Editing a minibinder against the ribonuclease P protein

The target is the protein component of ribonuclease P from Alphaproteobacteria, part of the enzyme that trims precursor transfer RNAs. The binding site spans helices, strands and loops, and mixes many arginines and lysines with nonpolar side chains.

Target sequence: MDTLKKRSEFLAVAKGGRLGRRAFVVQGLNRDSDDASRVGYTVTKKTGNSVMRSRIKRRLRAAVAELAPEDIPQKADFVLVARDSALTLPFEKIVADLKSGLSQVLDPQTPRGRGKPRRQGSQPNRNSAGNRGKSS

Starting minibinder, 72 residues: RKTFFSLLREILGENAEEEEIIAIMEEPFGDEFDKLVEEAGGYDAFSNDQLIKILEMIGDENYEEYVAELRQ

The predicted pose of the binder on its target:
């Protein structure tokens, strides 16, 4: 799978679909082209020093390499934005989250960025569903 | 009221996470962006002029619309 290289490509994908996983956010954008799907990897300085960030990128690249061709949606660009836990989450979990995330991020139900300003409500949604905090 | 995060969420989508927003600026603009953050005193302390510089760095197609909102 080819890699994203240009800043404009990363911005375009960031305006597409997004889906949270434990170790990363998956961003995805369908392309209208014949080219193979591409993946970009981003790791902020907050995540770790340069050695840790390089290791995280290697772990994410290796996880993408574990995917079978049928697990990778065609004609799409993806970006994986690493979270703090990307260094420590077990590799098998990263792979599993990629398998589910790459297809799901392109699902029409997945929230998408608009790319242009509109009369969107500037009022934050006070949805506290994510505050459950309980786990068993 | 525009902040760095609210402005970038208008560009990227309301559900964009802080990691995504910071990553868009850090990957290609790291040193330049770091200086702007230091000058402001944090991600939440940018002046409108500094937000306009951030918009120039991004190069969004709606740049002039965002600038008009910042300048009133």
């Amino acid at each position: 799978m080819d890699t994203l290289k240009k800043r404009s490509e990363f911005l375009a994908v960031a305006k597409g679909g997004r889906l949270g996983r434990r170790a990363f956010v998956v961003q995805g954008l369908n392309r209208d082209s014949d080219d193979a799907s591409r993946v970009g990897y981003t790791v902020t300085k907050k995540t770790g020093n340069s050695v840790m960030r390089s290791r995280i990128k290697r772990r994410l690249r290796a996880a993408v390499a574990e995917l079978a061709p049928e697990d990778i949606p065609q004609k799409a660009d993806f970006v994986l934005v690493a979270r703090d836990s990307a260094l420590t989450l077990p590799f098998e979990k990263i792979v599993a989250d990629l398998k589910s995330g790459l297809s799901q991020v392109l699902d029409p139900q997945t929230p998408r960025g608009r790319g242009k300003p509109r009369r969107q409500g500037s009022q934050p949604n006070r949805n506290s569903a994510g505050n459950r905090g309980k786990s068993s | 009221r525009k902040t760095f995060f609210s402005l970038l969420r208008e560009i990227l989508g309301e559900n964009a996470e802080e990691e995504e927003i910071i990553a868009i600026m850090e990957e290609p603009f790291g040193d330049e962006f770091d200086k702007l953050v230091e000058e402001a005193g944090g991600y939440d302390a940018f002046s409108n002029d500094q937000l306009i510089k951030i918009l120039e760095m991004i190069g969004d197609e709606n740049y002039e619309e965002y600038v008009a909102e910042l300048r009133q």

All structures and binding effects here come from computational prediction, not from experiments. Edits always refer to the binder, and each design is built on and compared with the baseline, the best design so far.

What happens with p.Glu26Phe, in the binder's second helix? Result: the design scores below the baseline. Binder Glu26 lies against target Thr44 and Lys45 and hydrogen-bonds to that lysine's backbone. A phenylalanine side chain cannot make this bond, which may be why the variant has no reliable placement.

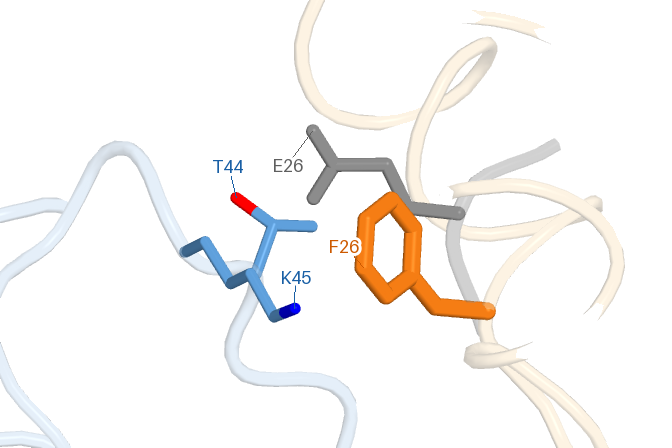
Close-up of p.Glu26Phe, with the old side chain gray, the new one orange, and target Thr44 and Lys45 blue. These views use one predicted model apiece and draw its polar contacts as dashes; a bond that most other predictions lack is treated as absent in the text.

How does p.Glu10Ile fare in the first helix? Result: it scores about level with the baseline, which stays. Binder Glu10 only grazes target Lys116, and isoleucine finds no lasting partner, so little seems to be at stake.

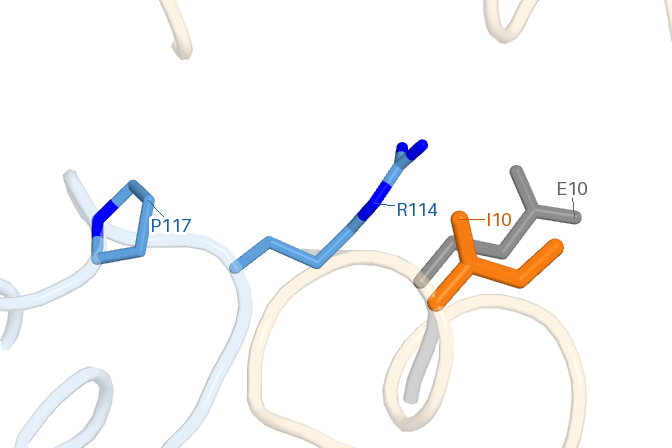
The edit p.Glu10Ile, with target Arg114 and Pro117.

What about p.Glu19Val and p.Glu20Ser in the second helix, with p.Gly30Ile in a loop? Result: the combination is predicted to weaken binding greatly. In the baseline, binder Glu19 forms a salt bridge with target Arg83, while Gly30 hardly reaches the target. Binder Glu20 rests against target Arg18, Val25 and Val81, pairs with the charge of Arg18 and hydrogen-bonds to Gln27. The variant cannot be placed confidently, plausibly because two arginines lose their acidic partners.

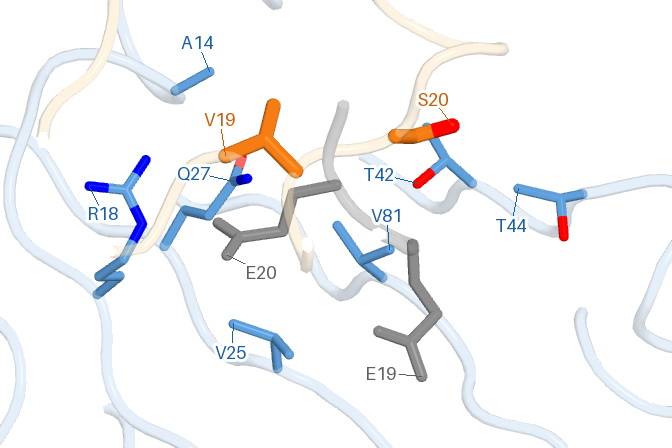
The edits p.Glu20Ser and p.Glu19Val, overlaid on the earlier pose near target Arg18, Val25, Gln27 and Val81.

What follows from the loop edit p.Glu17Gln with p.Glu20Phe and p.Glu26Tyr? Result: this design scores far below the baseline. Binder Glu17 gives up the charge that pairs with target Arg83, and rings replace two hydrogen-bonding glutamates. No dependable pose emerges, and the blame cannot be divided.

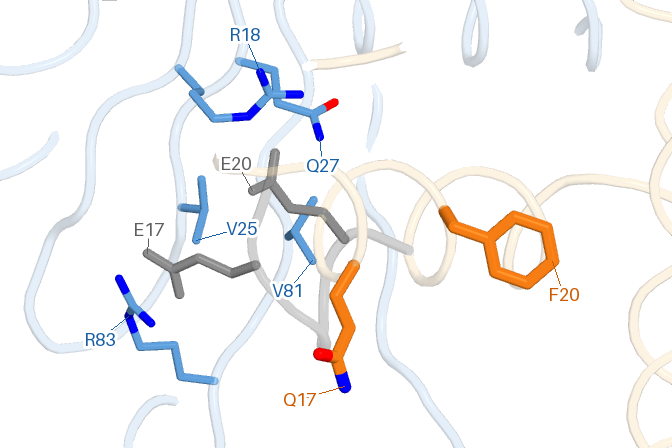
The edits p.Glu20Phe and p.Glu17Gln, overlaid on the earlier pose near target Arg18, Gln27 and Arg83.

How do p.Glu17Met, p.Glu26Val and p.Glu27Arg behave together? Result: predicted binding weakens sharply. Binder Glu17 and Glu26 again lose their polar groups, and second-helix Glu27, which brushes target Thr42 and Lys57, turns positive. The pose is uncertain, but such a charge shift probably suits this basic surface poorly.

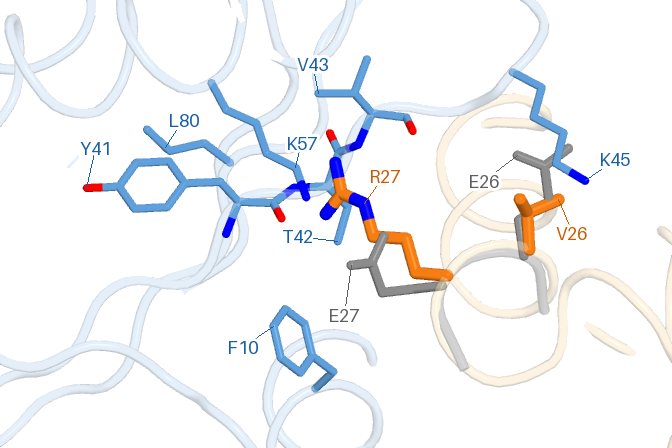
The edits p.Glu27Arg and p.Glu26Val, overlaid on the earlier pose near target Thr42, Lys45 and Lys57.

And p.Glu14Gln, p.Glu20Leu and p.Tyr66Phe? Result: the design scores far below the baseline, with no trustworthy placement. Binder Glu14, in a loop, and Tyr66, in the fifth helix, have little or no target contact to lose. Suspicion falls on leucine, which lacks the charge of Glu20, though that edit is not tested alone.

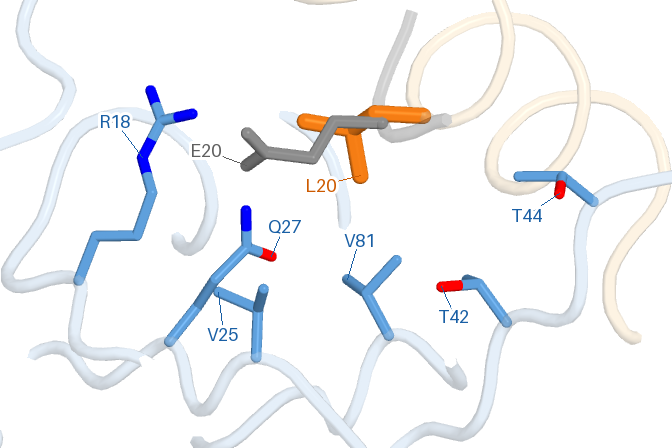
The edit p.Glu20Leu, with target Arg18, Val25, Gln27 and Val81.

What does p.Leu12Phe do in the first helix? Result: it is predicted to strengthen binding and joins the baseline. Leucine touches target Ala14, whereas phenylalanine also reaches Leu11 and Lys15, keeping the backbone hydrogen bond to target Arg18. The broader ring likely covers this target helix better. That apparently outweighs binder Glu19 losing its salt bridge, and binder Ile24 and Ile58 losing touch with target Leu11.

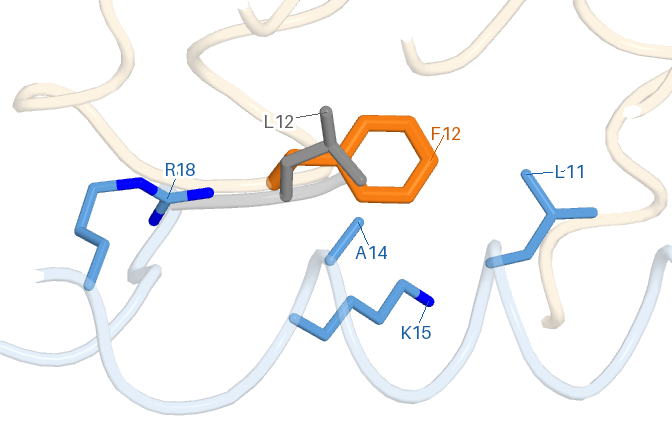
The edit p.Leu12Phe, with target Leu11, Ala14, Lys15 and Arg18.

Where does the loop edit p.Glu61Pro lead? Result: predicted binding is essentially unchanged, and the edit is dropped. Binder Glu61 has no steady partner, and proline only skims target Lys15.

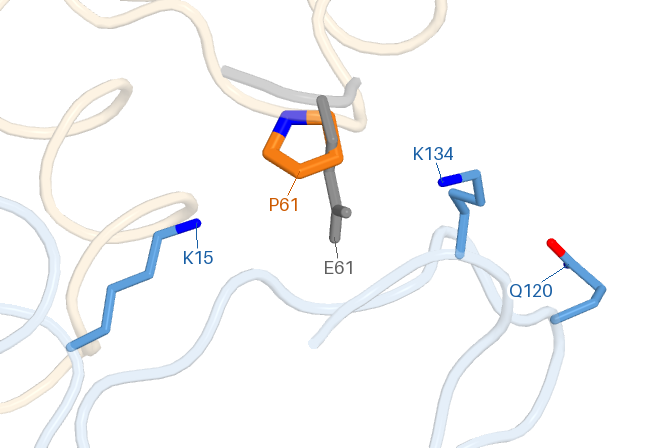
The edit p.Glu61Pro, with target Lys15, Gln120 and Lys134.

What about its neighbour, p.Asp60Leu? Result: this scores below the baseline. Binder Asp60 forms a salt bridge with target Lys15, while leucine holds no stable contact. Binder Ala23 newly meets target Thr42, but that seems not to repay the lost charge pair.

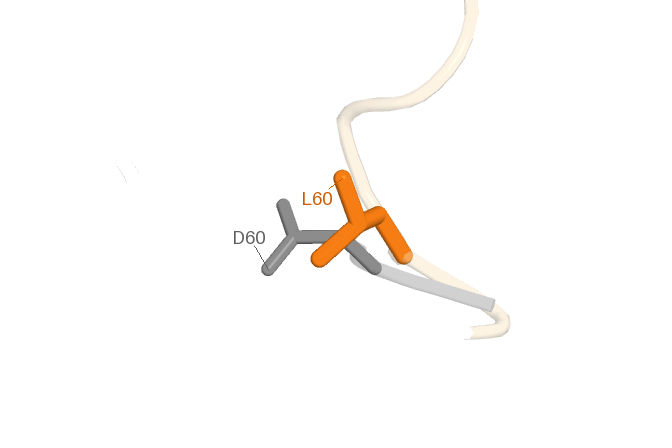
The edit p.Asp60Leu, with the old binder overlaid on the new pose.

How does p.Phe12Asp compare? Result: it is predicted to weaken binding severely. The ring covering target Leu11, Ala14 and Lys15 becomes a short, charged group, and the binder's position becomes unclear. Even on a basic target, an acid appears ill suited to a largely nonpolar patch.

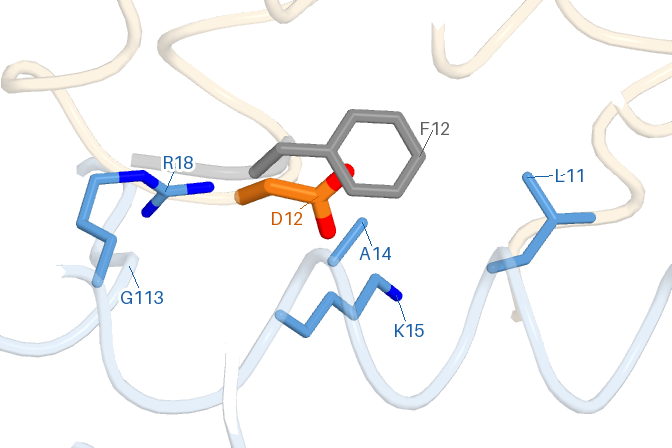
The edit p.Phe12Asp, overlaid on the earlier pose near target Leu11, Ala14, Lys15 and Arg18.

And p.Phe12Ile at the same position? Result: the design scores below the baseline. Isoleucine retains target Ala14, Lys15 and the backbone bond to Arg18, but misses Leu11. Binder Ile24 and Ile58 regain that leucine as Phe29 loses it. The ring's reach, beyond its nonpolar character, seems to matter.

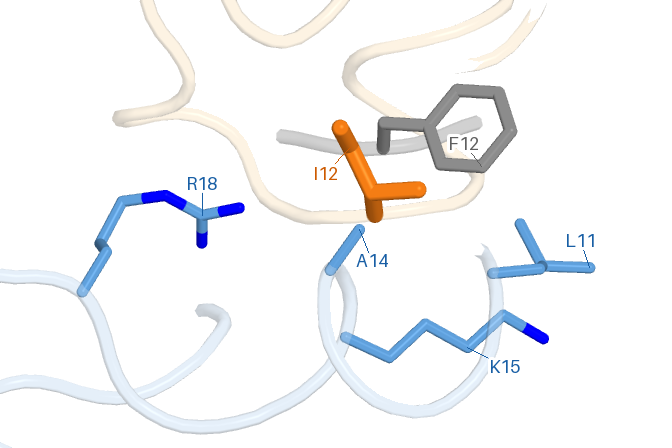
The edit p.Phe12Ile, with target Leu11, Ala14, Lys15 and Arg18.

What comes of p.Glu14Tyr, p.Ala23Ile and p.Asp60Ser? Result: together they score far below the baseline, without a credible pose. Binder Glu14 only brushes target Arg114, but replacing Asp60 removes the bridge to target Lys15. Second-helix Ala23 sits just beside target Thr42, Thr44 and Val81, where isoleucine might crowd the interface. No single cause is isolated.

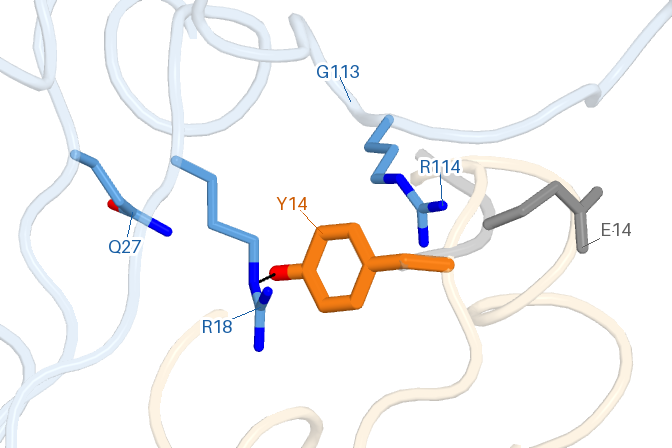
The edit p.Glu14Tyr, with target Arg18, Gln27, Gly113 and Arg114.

What is the effect of the loop edit p.Asn15Glu? Result: it scores about the same as the baseline and is not kept. Asparagine touches and hydrogen-bonds to target Arg18, whereas glutamate rests against target Pro111. An acid introduced near an arginine does not necessarily pair with it.

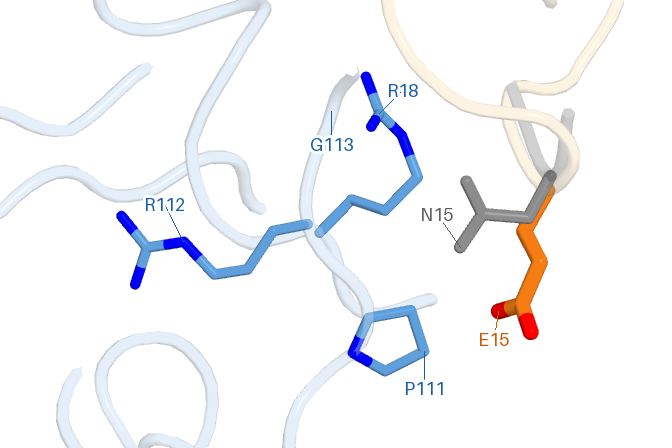
The edit p.Asn15Glu, with target Arg18 and Pro111.

How does p.Ile24Val fare in the second helix? Result: it scores above the baseline and is carried forward. Isoleucine contacts target Ala14, while valine contacts both Ala14 and Leu11. Being one carbon smaller may let it settle more snugly against the target helix.

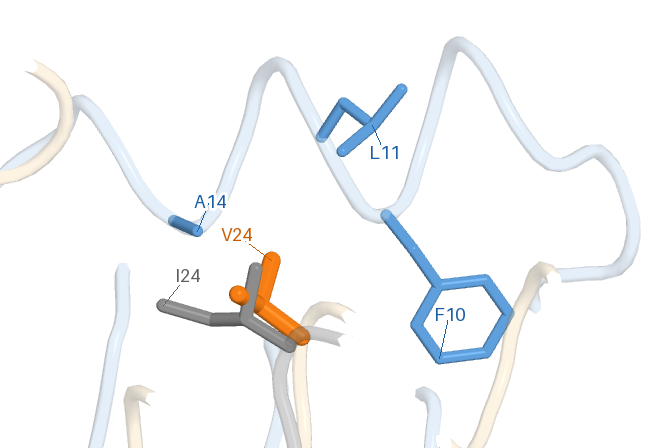
The edit p.Ile24Val, with target Phe10, Leu11 and Ala14.

What about p.Pro28Val, a turn further along? Result: the edit is predicted to weaken binding. Valine keeps proline's contact and backbone hydrogen bond with target Arg7, and adds target Phe10 and Leu11. However, binder Ile22 loses target Thr44, and binder Val24 loses target Leu11, so the local gain may cost fit elsewhere.

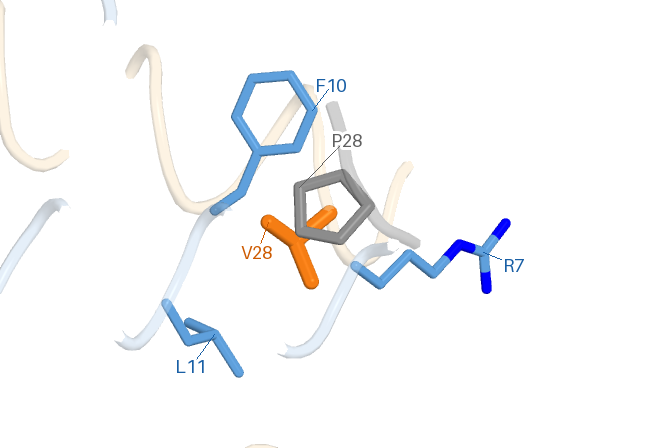
The edit p.Pro28Val, with target Arg7, Phe10 and Leu11.

What does the adjacent p.Phe29Ile do? Result: it scores far below the baseline. Phenylalanine spans target Arg7 and Leu11, but isoleucine reaches only Arg7, and binder Pro28 loses its backbone bond to that arginine. Despite new contacts elsewhere, the flat ring seems important for seating this end of the helix.

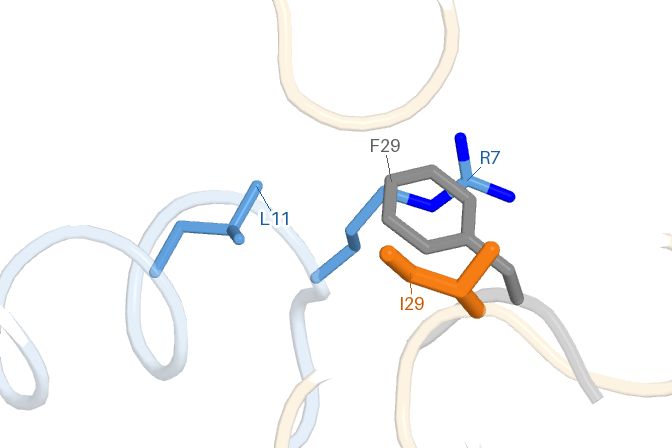
The edit p.Phe29Ile, with target Arg7 and Leu11.

How does p.Ala45Asn, in a loop, compare? Result: predicted binding holds roughly steady, and the baseline stays. Neither side chain has a lasting target contact. The pose shifts, for reasons the contacts do not explain.

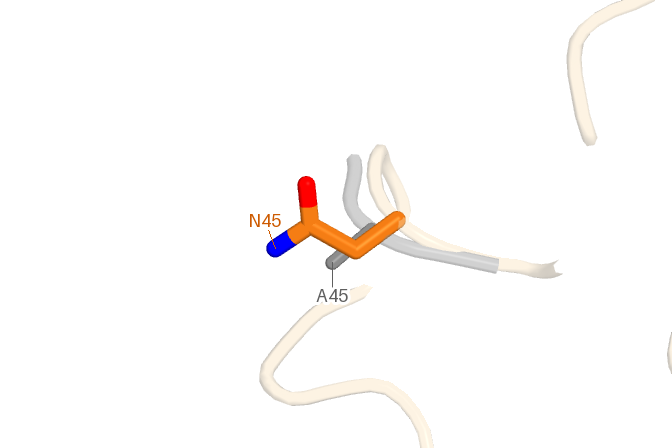
Close-up of p.Ala45Asn.

What happens when p.Glu27Gln, p.Pro28Val and the fifth-helix edit p.Glu64Asn come together? Result: they are predicted to strengthen binding, and all three enter the baseline. Binder Glu27 by now lies against target Phe10 and Thr42 and pairs with Lys57; glutamine keeps the packing without the salt bridge. Binder Val28 holds target Arg7 and adds Leu11, while binder Val24 gains target Phe10. Position 64 has no steady contact before or after. Since p.Pro28Val alone scores below the same baseline, its effect appears to depend on one or both companions.

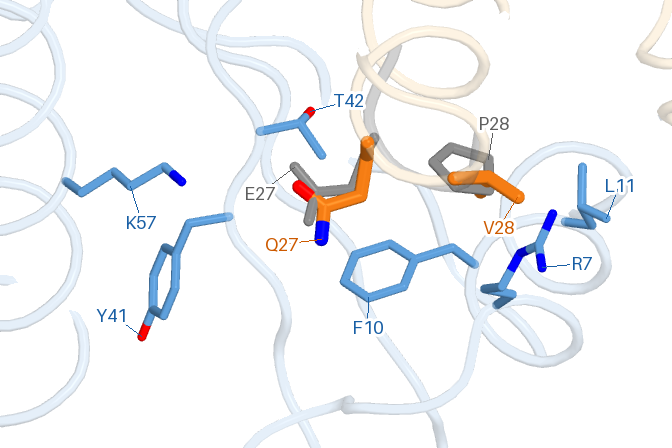
The edits p.Glu27Gln and p.Pro28Val, with target Arg7, Phe10, Leu11, Thr42 and Lys57.

What does the loop edit p.Glu14Pro bring? Result: it scores on a par with the baseline and is left out. Binder Glu14 only skirts target Gln123, Pro124 and Asn125, and proline makes no persistent contact, suggesting a peripheral position.

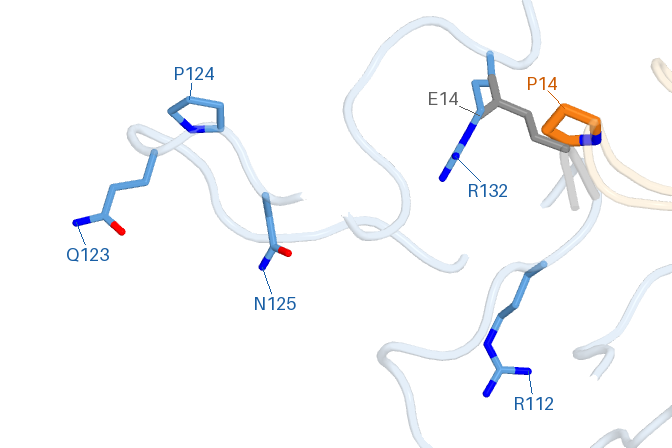
The edit p.Glu14Pro, with target Gln123, Pro124 and Asn125.

The best design overall carries p.Leu12Phe, p.Ile24Val, p.Glu27Gln, p.Pro28Val and p.Glu64Asn. It scores far above the start, and its interface is confidently predicted.

Final sequence: RKTFFSLLREIFGENAEEEEIIAVMEQVFGDEFDKLVEEAGGYDAFSNDQLIKILEMIGDENYNEYVAELRQ

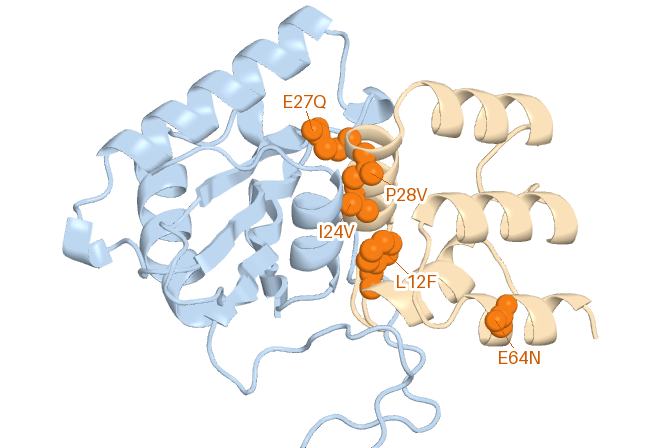
The final complex, with the target pale blue, the binder pale orange and the changed side chains as orange spheres.

The predictions favor a binder that covers target Arg7, Phe10, Leu11 and Ala14 with well-fitted nonpolar side chains. That means phenylalanine at binder positions 12 and 29 and the compact valine at 24. Valine at 28 is favored only in the design that also carries Gln27 and Asn64.

Around this patch, the predictions favor acids facing the target's basic residues: binder Glu20 with target Arg18 and Gln27, binder Glu17 and Glu19 with target Arg83, binder Glu26 and Asp34 with target Lys45, and binder Asp60 with target Lys15. Single edits support Glu26 and Asp60, whereas the others rest on combined edits or modelled contacts alone.

They disfavor trading those acids for nonpolar residues, placing an acid at position 12, or replacing either phenylalanine with isoleucine. The single edits at binder positions 10, 14, 15, 45 and 61 make little predicted difference.